# Minibinder variants against the ADP-ribose pyrophosphatase YjhB

The binder covered a largely nonpolar stretch of β-sheet and its bordering loops on YjhB, a NUDIX-family ADP-ribose pyrophosphatase from Actinomycetes. All structures and effects described here were computed predictions, and none was measured.

Target sequence: MPSTFPISVKGVVLAPAERVLLLRNDRAEWELPGGRIEIGETPEECVAREILEETGWRVRTGPILDSWMYWIAAAGKHVFVVTYGCYPESDVEPVVSHEHEEIGLFSPSETDGLNLPDGYRRSIATWLSAGRGGSGGPPAPAPERCGCRPDR

Starting binder, 92 residues: GDDDFGFGFGLDFDIEDVGSFVADFGTEEEKKEYKRLYEAYKADPNSKEARKNLADFNIAFLFNYDDSQGLKFSPELKAHMARNIRKKYLNQ

The predicted pose of the binder on its target:
């Protein structure tokens, strides 16, 4: 039986001073938060859900930054990765999920020393550039919904 | 959460990587058609027709897989995927 076709969606979340939210896995590699899409949700919903579950930060998913095919040698299979720009919607500090050993907020220069895959580096640079250049990018957060809606 | 094994490499999209997807997830009809198109491409990698046919197949394969799995890709994501695949095959 062929293995499942995993599509993994990841988000670039910027905290104040352009710090990027990253998670460290059990192999001491840094990665963007995110995960696999569940049946019945859109990729954009998945990014926000995974980031909330992994870090405690509520975000709104913005534009697609990049996508590529990735070979996972340890698992012997391919994953299609999509990255999105994200807007934080809460000030709650991130918490480490049971799946990741460490959470960090890194300035762009601090990422230079990290074991951080090139695809994620490109995505981070893209989102930072969109915010700095005035050509579009992270706008002021969209107006919040009125009323007392549950935020999960 | 979800299974994020070994994202340590961030590889560029590659024609052979999509072939591995077809081998793993395609129907027998899809595997046969991919093999035919890929062999035409390998016989003449500079053929615009062979490159276009392979790109079109790969795009259709990924979109059909999305539909069959209920993943509800947005039109924006589909356009982005199609653009990246065409760029790989057609703008070499």
């Amino acid at each position: 039986m062929p293995s499942t076709f995993p599509i993994s969606v990841k988000g670039v979340v910027l905290a104040p001073a352009e710090r990027v939210l990253l998670l460290r896995n059990d192999r001491a590699e840094w990665e963007l938060p995110g995960g696999r899409i569940e049946i019945g949700e859109t990729p954009e919903e998945c990014v926000a859900r995974e980031i909330l579950e992994e870090t405690g930060w509520r975000v709104r998913t913005g534009p697609i930054l990049d996508s590529w095919m990735y070979w996972i040698a340890a698992a012997g299979k391919h994953v299609f990765v999509v990255t999105y720009g994200c807007y934080p919607e809460s000030d709650v500090e991130p918490v480490v999920s049971h799946e990741h050993e460490e959470i960090g907020l890194f300035s762009p220069s601090e990422t230079d020393g990290l074991n951080l895959p090139d695809g994620y580096r490109r995505s981070i640079a893209t989102w930072l550039s969109a915010g700095r250049g005035g050509s579009g990018g992270p706008p002021a957060p969209a107006p919040e919904r009125c009323g007392c809606r549950p935020d999960r | 959460g979800d299974d994020d094994f070994g994202f340590g490499f961030g590889l560029d999209f590659d024609i052979e990587d999509v072939g591995s997807f077809v081998a793993d997830f395609g129907t027998e009809e899809e595997k046969k058609e991919y093999k035919r198109l890929y062999e035409a491409y390998k016989a003449d990698p500079n053929s615009k027709e062979a490159r276009k046919n392979l790109a079109d197949f790969n795009i259709a394969f990924l979109f059909n897989y999305d539909d069959s799995q209920g993943l509800k890709f947005s039109p924006e994501l589909k356009a982005h995927m199609a653009r990246n695949i065409r760029k790989k095959y057609l703008n070499q």

Each round mutated the parent sequence, meaning the best design up to that point, and was compared with it. Residues belong to the binder unless labelled as the target's.

1. It would seem that D4I, K72E and E76W together left predicted affinity lower. D4 had formed a salt bridge with target K10 and a hydrogen bond with target S8, K72 had rested on target G40 and T42, and E76 on target I64. The variant could not be placed reliably, so the cause remained open.

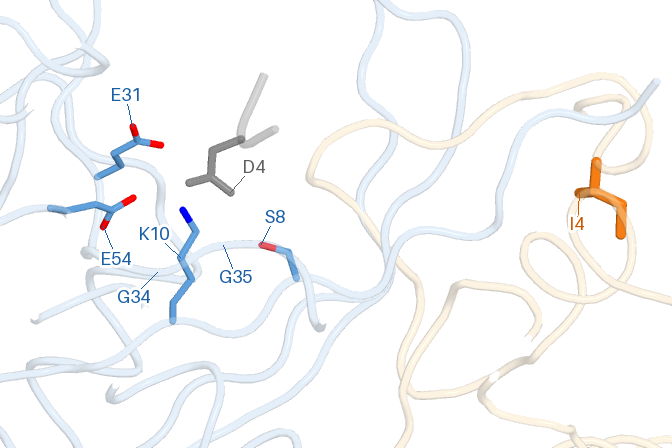
D4I laid onto the earlier pose near target S8 and K10, with the old side chain gray, the new one orange and target residues blue. Each close-up shows one of several predicted models, with close polar atoms joined by dashes; the discussion ignores those that don't recur across predictions.

2. In the G1E, D3N, M81S variant, predicted recognition of the target was poorer. Asparagine lacked the charge that had paired D3 with target R36, and serine offered less nonpolar surface than M81 had laid against target F80. Either could have mattered, but the modelled placement was too uncertain to tell.

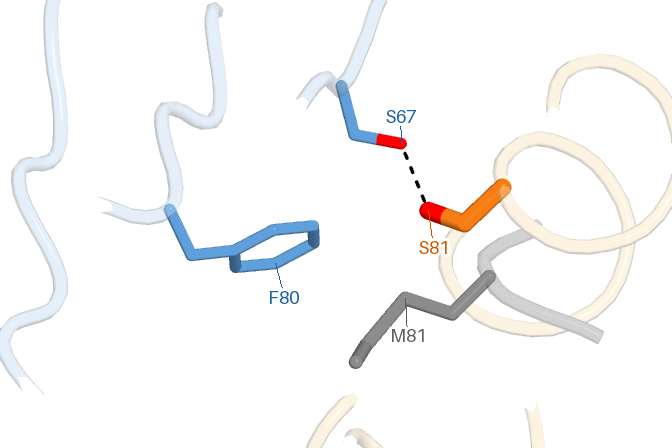
M81S with target S67 and F80.

3. M81I alone seemed not to matter for predicted binding. Isoleucine in helix 4 met target F80 as methionine had. The binder shifted, giving up hydrogen bonds from its N-terminal loop to target E99 and S8 at no net cost.

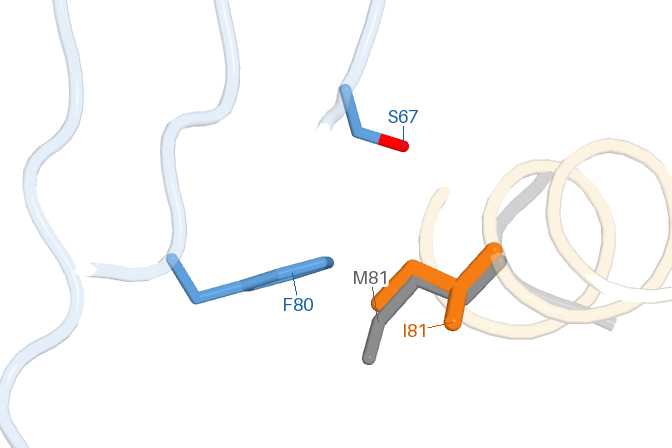
M81I with target S67 and F80.

4. Combining D14Q, D17A and M81I appeared to raise predicted affinity, and this became the parent sequence. In helix 1, Q14 grazed target M69, while A17 kept that contact but left target H78. Since M81I alone had been neutral, removing negative charges beside the nonpolar methionine of the target plausibly helped.

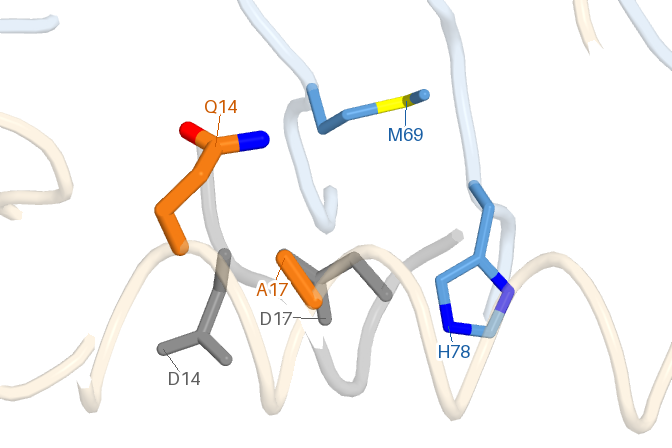
D17A and D14Q with target M69 and H78.

5. In the D4K, I81V variant, modelled recognition about equalled that of the parent sequence, which was retained. Position 4 had no lasting contact with either charge, and the smaller valine still reached target F80.

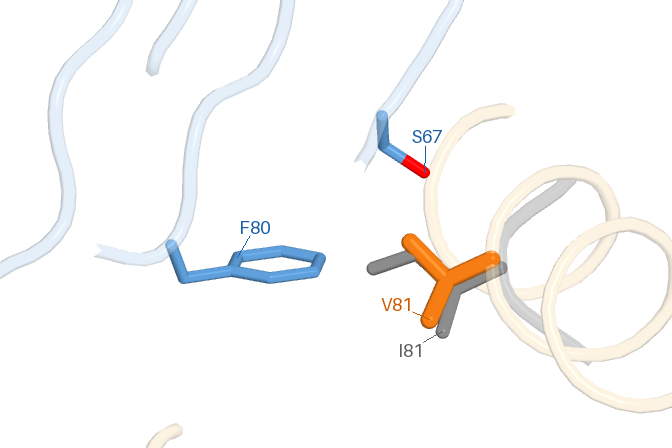
I81V with target S67 and F80.

6. D3Y with V18F seemed to help predicted binding, and both were carried forward. V18 in helix 1 had only brushed target M69, whereas phenylalanine packed against it. Aromatic rings pair well with methionine, and position 3 held no steady contact before or after, so V18F was the likelier contributor, though it was not isolated.

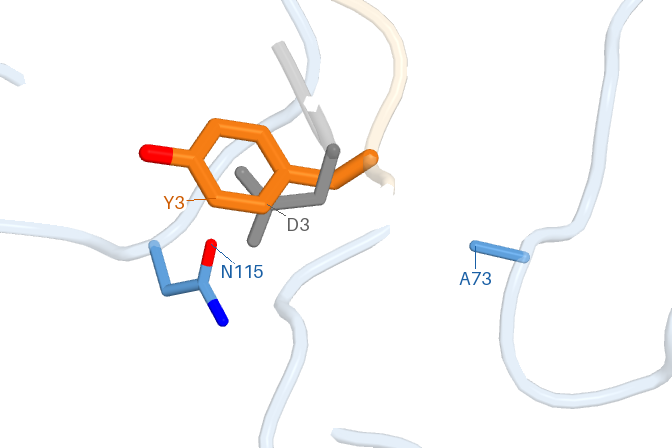
D3Y with target A73 and N115.

7. It would seem that F21I and K72Y lowered predicted affinity. F21 in helix 1 had lain against target F5, P6 and M69, none of which isoleucine engaged. In the loop, Y72 lost the lysine's hydrogen bond to the target G40 backbone. Either loss could explain the decline.

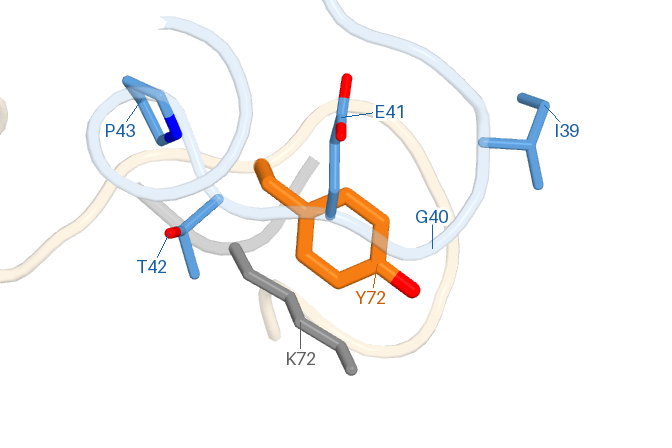
K72Y with target G40, E41 and T42.

8. In the E76D, H80L variant, computed recognition was far poorer. Both positions lay in helix 4. Leucine stayed on target I64 but could not replace the histidine's hydrogen bonds to target S67, and the shorter D76 lost a light touch on target I64. Placing a nonpolar group by the polar strand edge may have contributed.

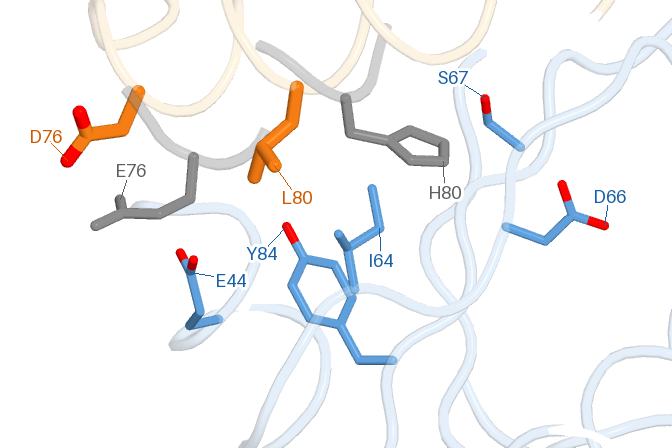
H80L and E76D with target I64, D66 and S67.

9. D66I seemed to help predicted binding and joined the parent sequence. The helix 3 aspartate had found no steady partner, while isoleucine packed against target I7, probably a better match for this nonpolar spot. The gain came despite a shift that cost H80 a hydrogen bond to target S67.

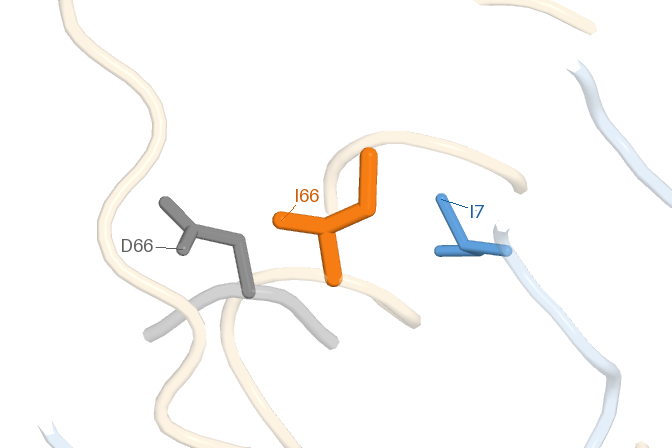
Binder mutation D66I with target I7.

10. A17F, F18L and K72N appeared to leave predicted affinity much lower. F17 lay on target W71 and H78 but left target M69, as did L18 and the unchanged Q14. N72 kept only target T42. Uncovering the methionine was a plausible cause, though no single mutation could be blamed.

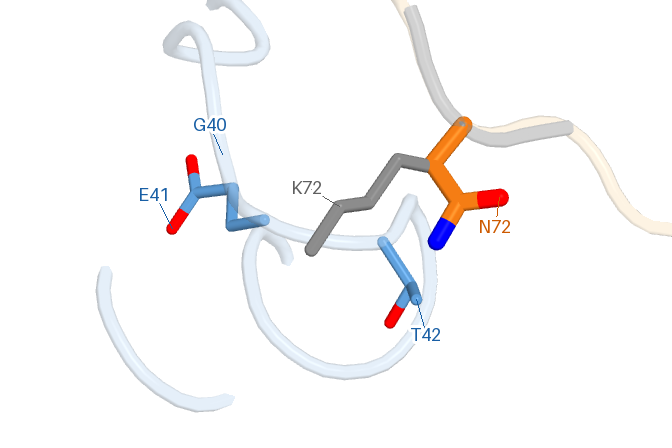
K72N with target G40, E41 and T42.

11. In the F25W variant, predicted recognition was about equal to that of the parent sequence, so F25 stayed. The larger ring in helix 1 merely skimmed target T4, where phenylalanine had packed, suggesting little use for extra bulk there.

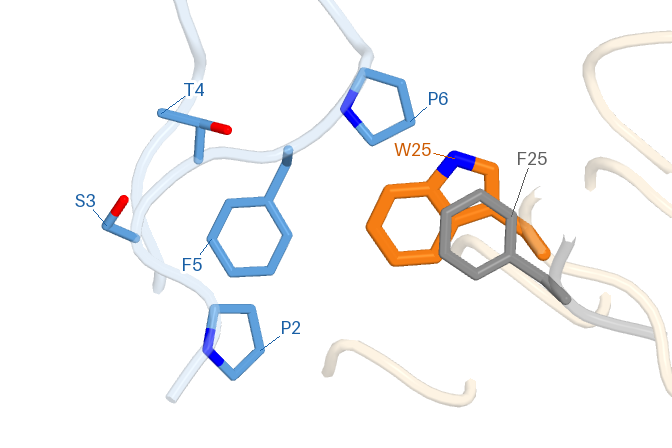
F25W with target S3, T4 and F5.

12. Q14I, A17Y and N84R seemed to hurt predicted binding badly. I14 lost the glutamine's hydrogen bond to the target M69 backbone, and the bulky Y17 reached target F5 in a shifted pose. R84 in helix 4 gained a salt bridge with target D66 but brought its positive charge near target R122. These effects could not be separated.

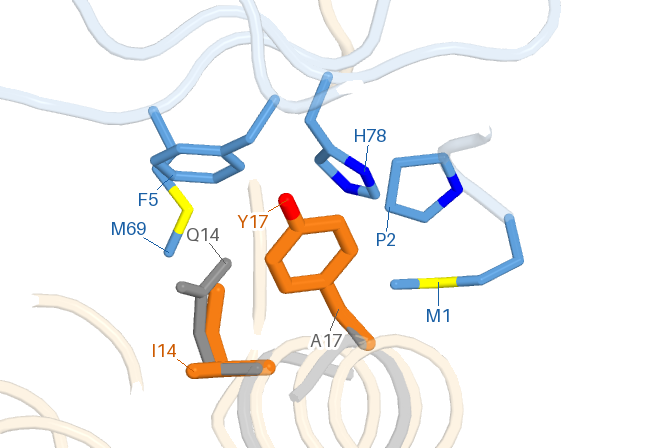
A17Y and Q14I near target F5, M69 and H78, with the old binder laid onto the new pose.

13. It would seem that F21A and K72P reduced predicted affinity. Proline exchanged the lysine's contacts with target G40 and T42 for target E41. A21 met target M69 and H78, although F21 had lacked steady contacts in this parent's model. The accompanying shift, which cost Q14 its packing on target M69, may have outweighed that gain.

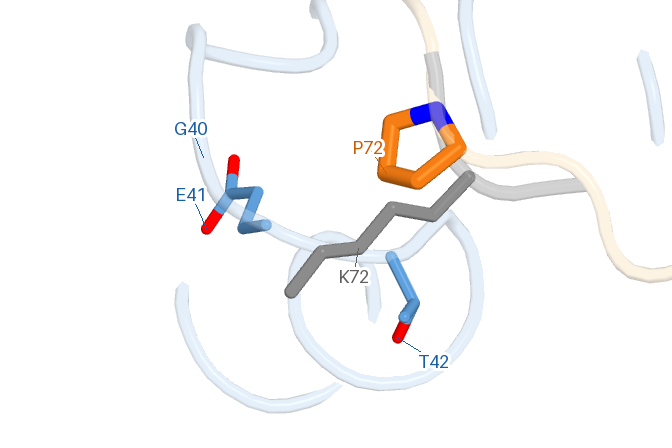
K72P with target G40, E41 and T42.

14. In the F13M variant, predicted recognition improved, and it became the parent sequence. F13 in helix 1 had leaned on target W71, while methionine had no stable partner. Elsewhere, Y65 gained contact with target I7, but that had also happened with the neutral F25W, so the contacts did not explain the improvement.

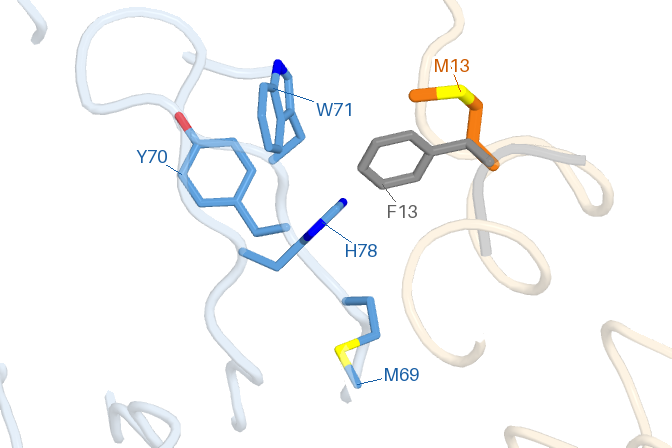
F13M with target M69, W71 and H78.

15. Q14F seemed to hurt predicted binding severely. Phenylalanine still lay against target M69 but could not hydrogen-bond to its backbone, and the binder moved. This single mutation suggested that the glutamine's amide mattered more than added nonpolar surface.

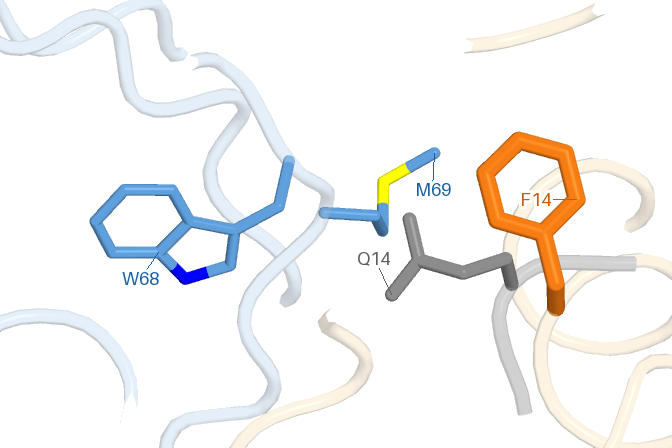
Q14F with target W68 and M69.

16. G6A, F9L and L62H appeared to leave predicted affinity far lower. Position 6 remained without steady contact, and L9 lost the phenylalanine's hold on target D118. H62 in helix 3 still met target F80, but its polar ring may have suited that surface less than leucine. Q14 and F18 also stopped packing against target M69.

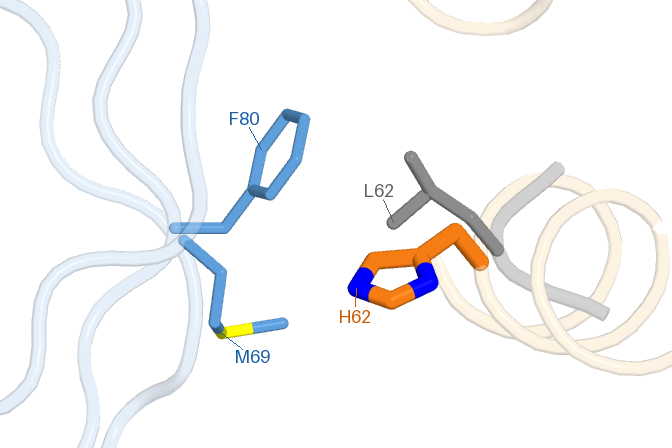
L62H with target M69 and F80.

17. In the Q14V, L62M, I81L variant, predicted recognition was far poorer. M62 and L81 both stayed on target F80, whereas valine lost the packing and backbone hydrogen bond at target M69. That loss echoed Q14F, although the other mutations may have shared responsibility.

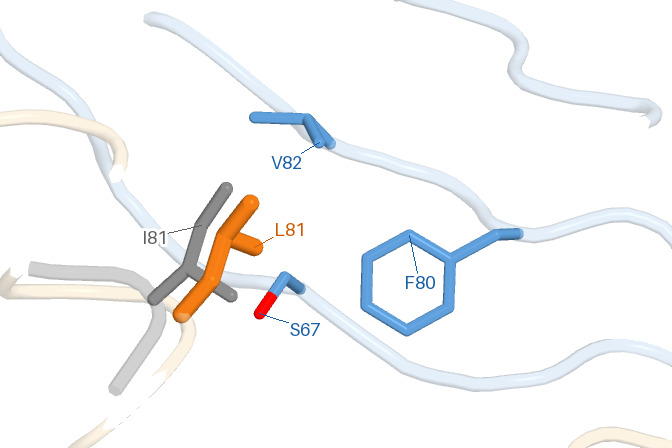
I81L with target S67, F80 and V82.

The best design was that of round 14, carrying D3Y, F13M, D14Q, D17A, V18F, D66I and M81I. It ranked far above the start, with a confidently predicted interface.

Final sequence: GDYDFGFGFGLDMQIEAFGSFVADFGTEEEKKEYKRLYEAYKADPNSKEARKNLADFNIAFLFNYIDSQGLKFSPELKAHIARNIRKKYLNQ

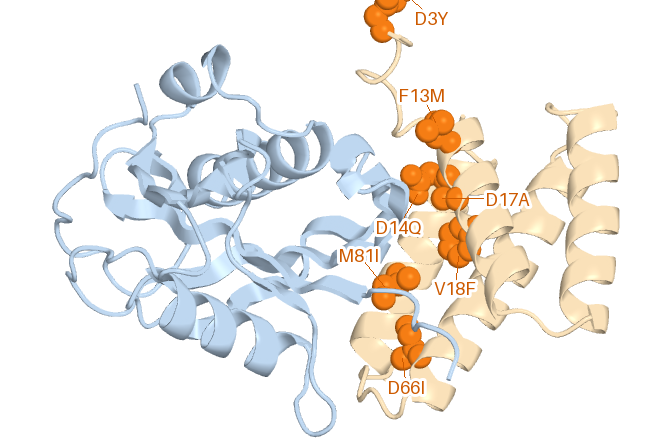
The final complex, with the target pale blue, the binder pale orange and side chains that differ from the start as orange spheres.

The predictions favored a binder that surrounded target M69 with glutamine at 14 to bond to its backbone, a small residue at 17 and aromatic rings at 18 and 21. They also favored aliphatic side chains over the sheet, with I66 on target I7 and L62 and I81 on target F80. Methionine and valine served about as well at 81. F25 and Y65 covered the target's N-terminal loop, while in helix 4, H80 lay on target I64 and N84 hydrogen-bonded to target D66 and S67.

The clearest thing to avoid was a nonpolar residue at 14. Large rings at 17, smaller residues at 21 and replacements of L62, K72, H80 or N84 also appeared only in variants with poorer predicted binding, but always alongside other mutations, so those warnings were less certain.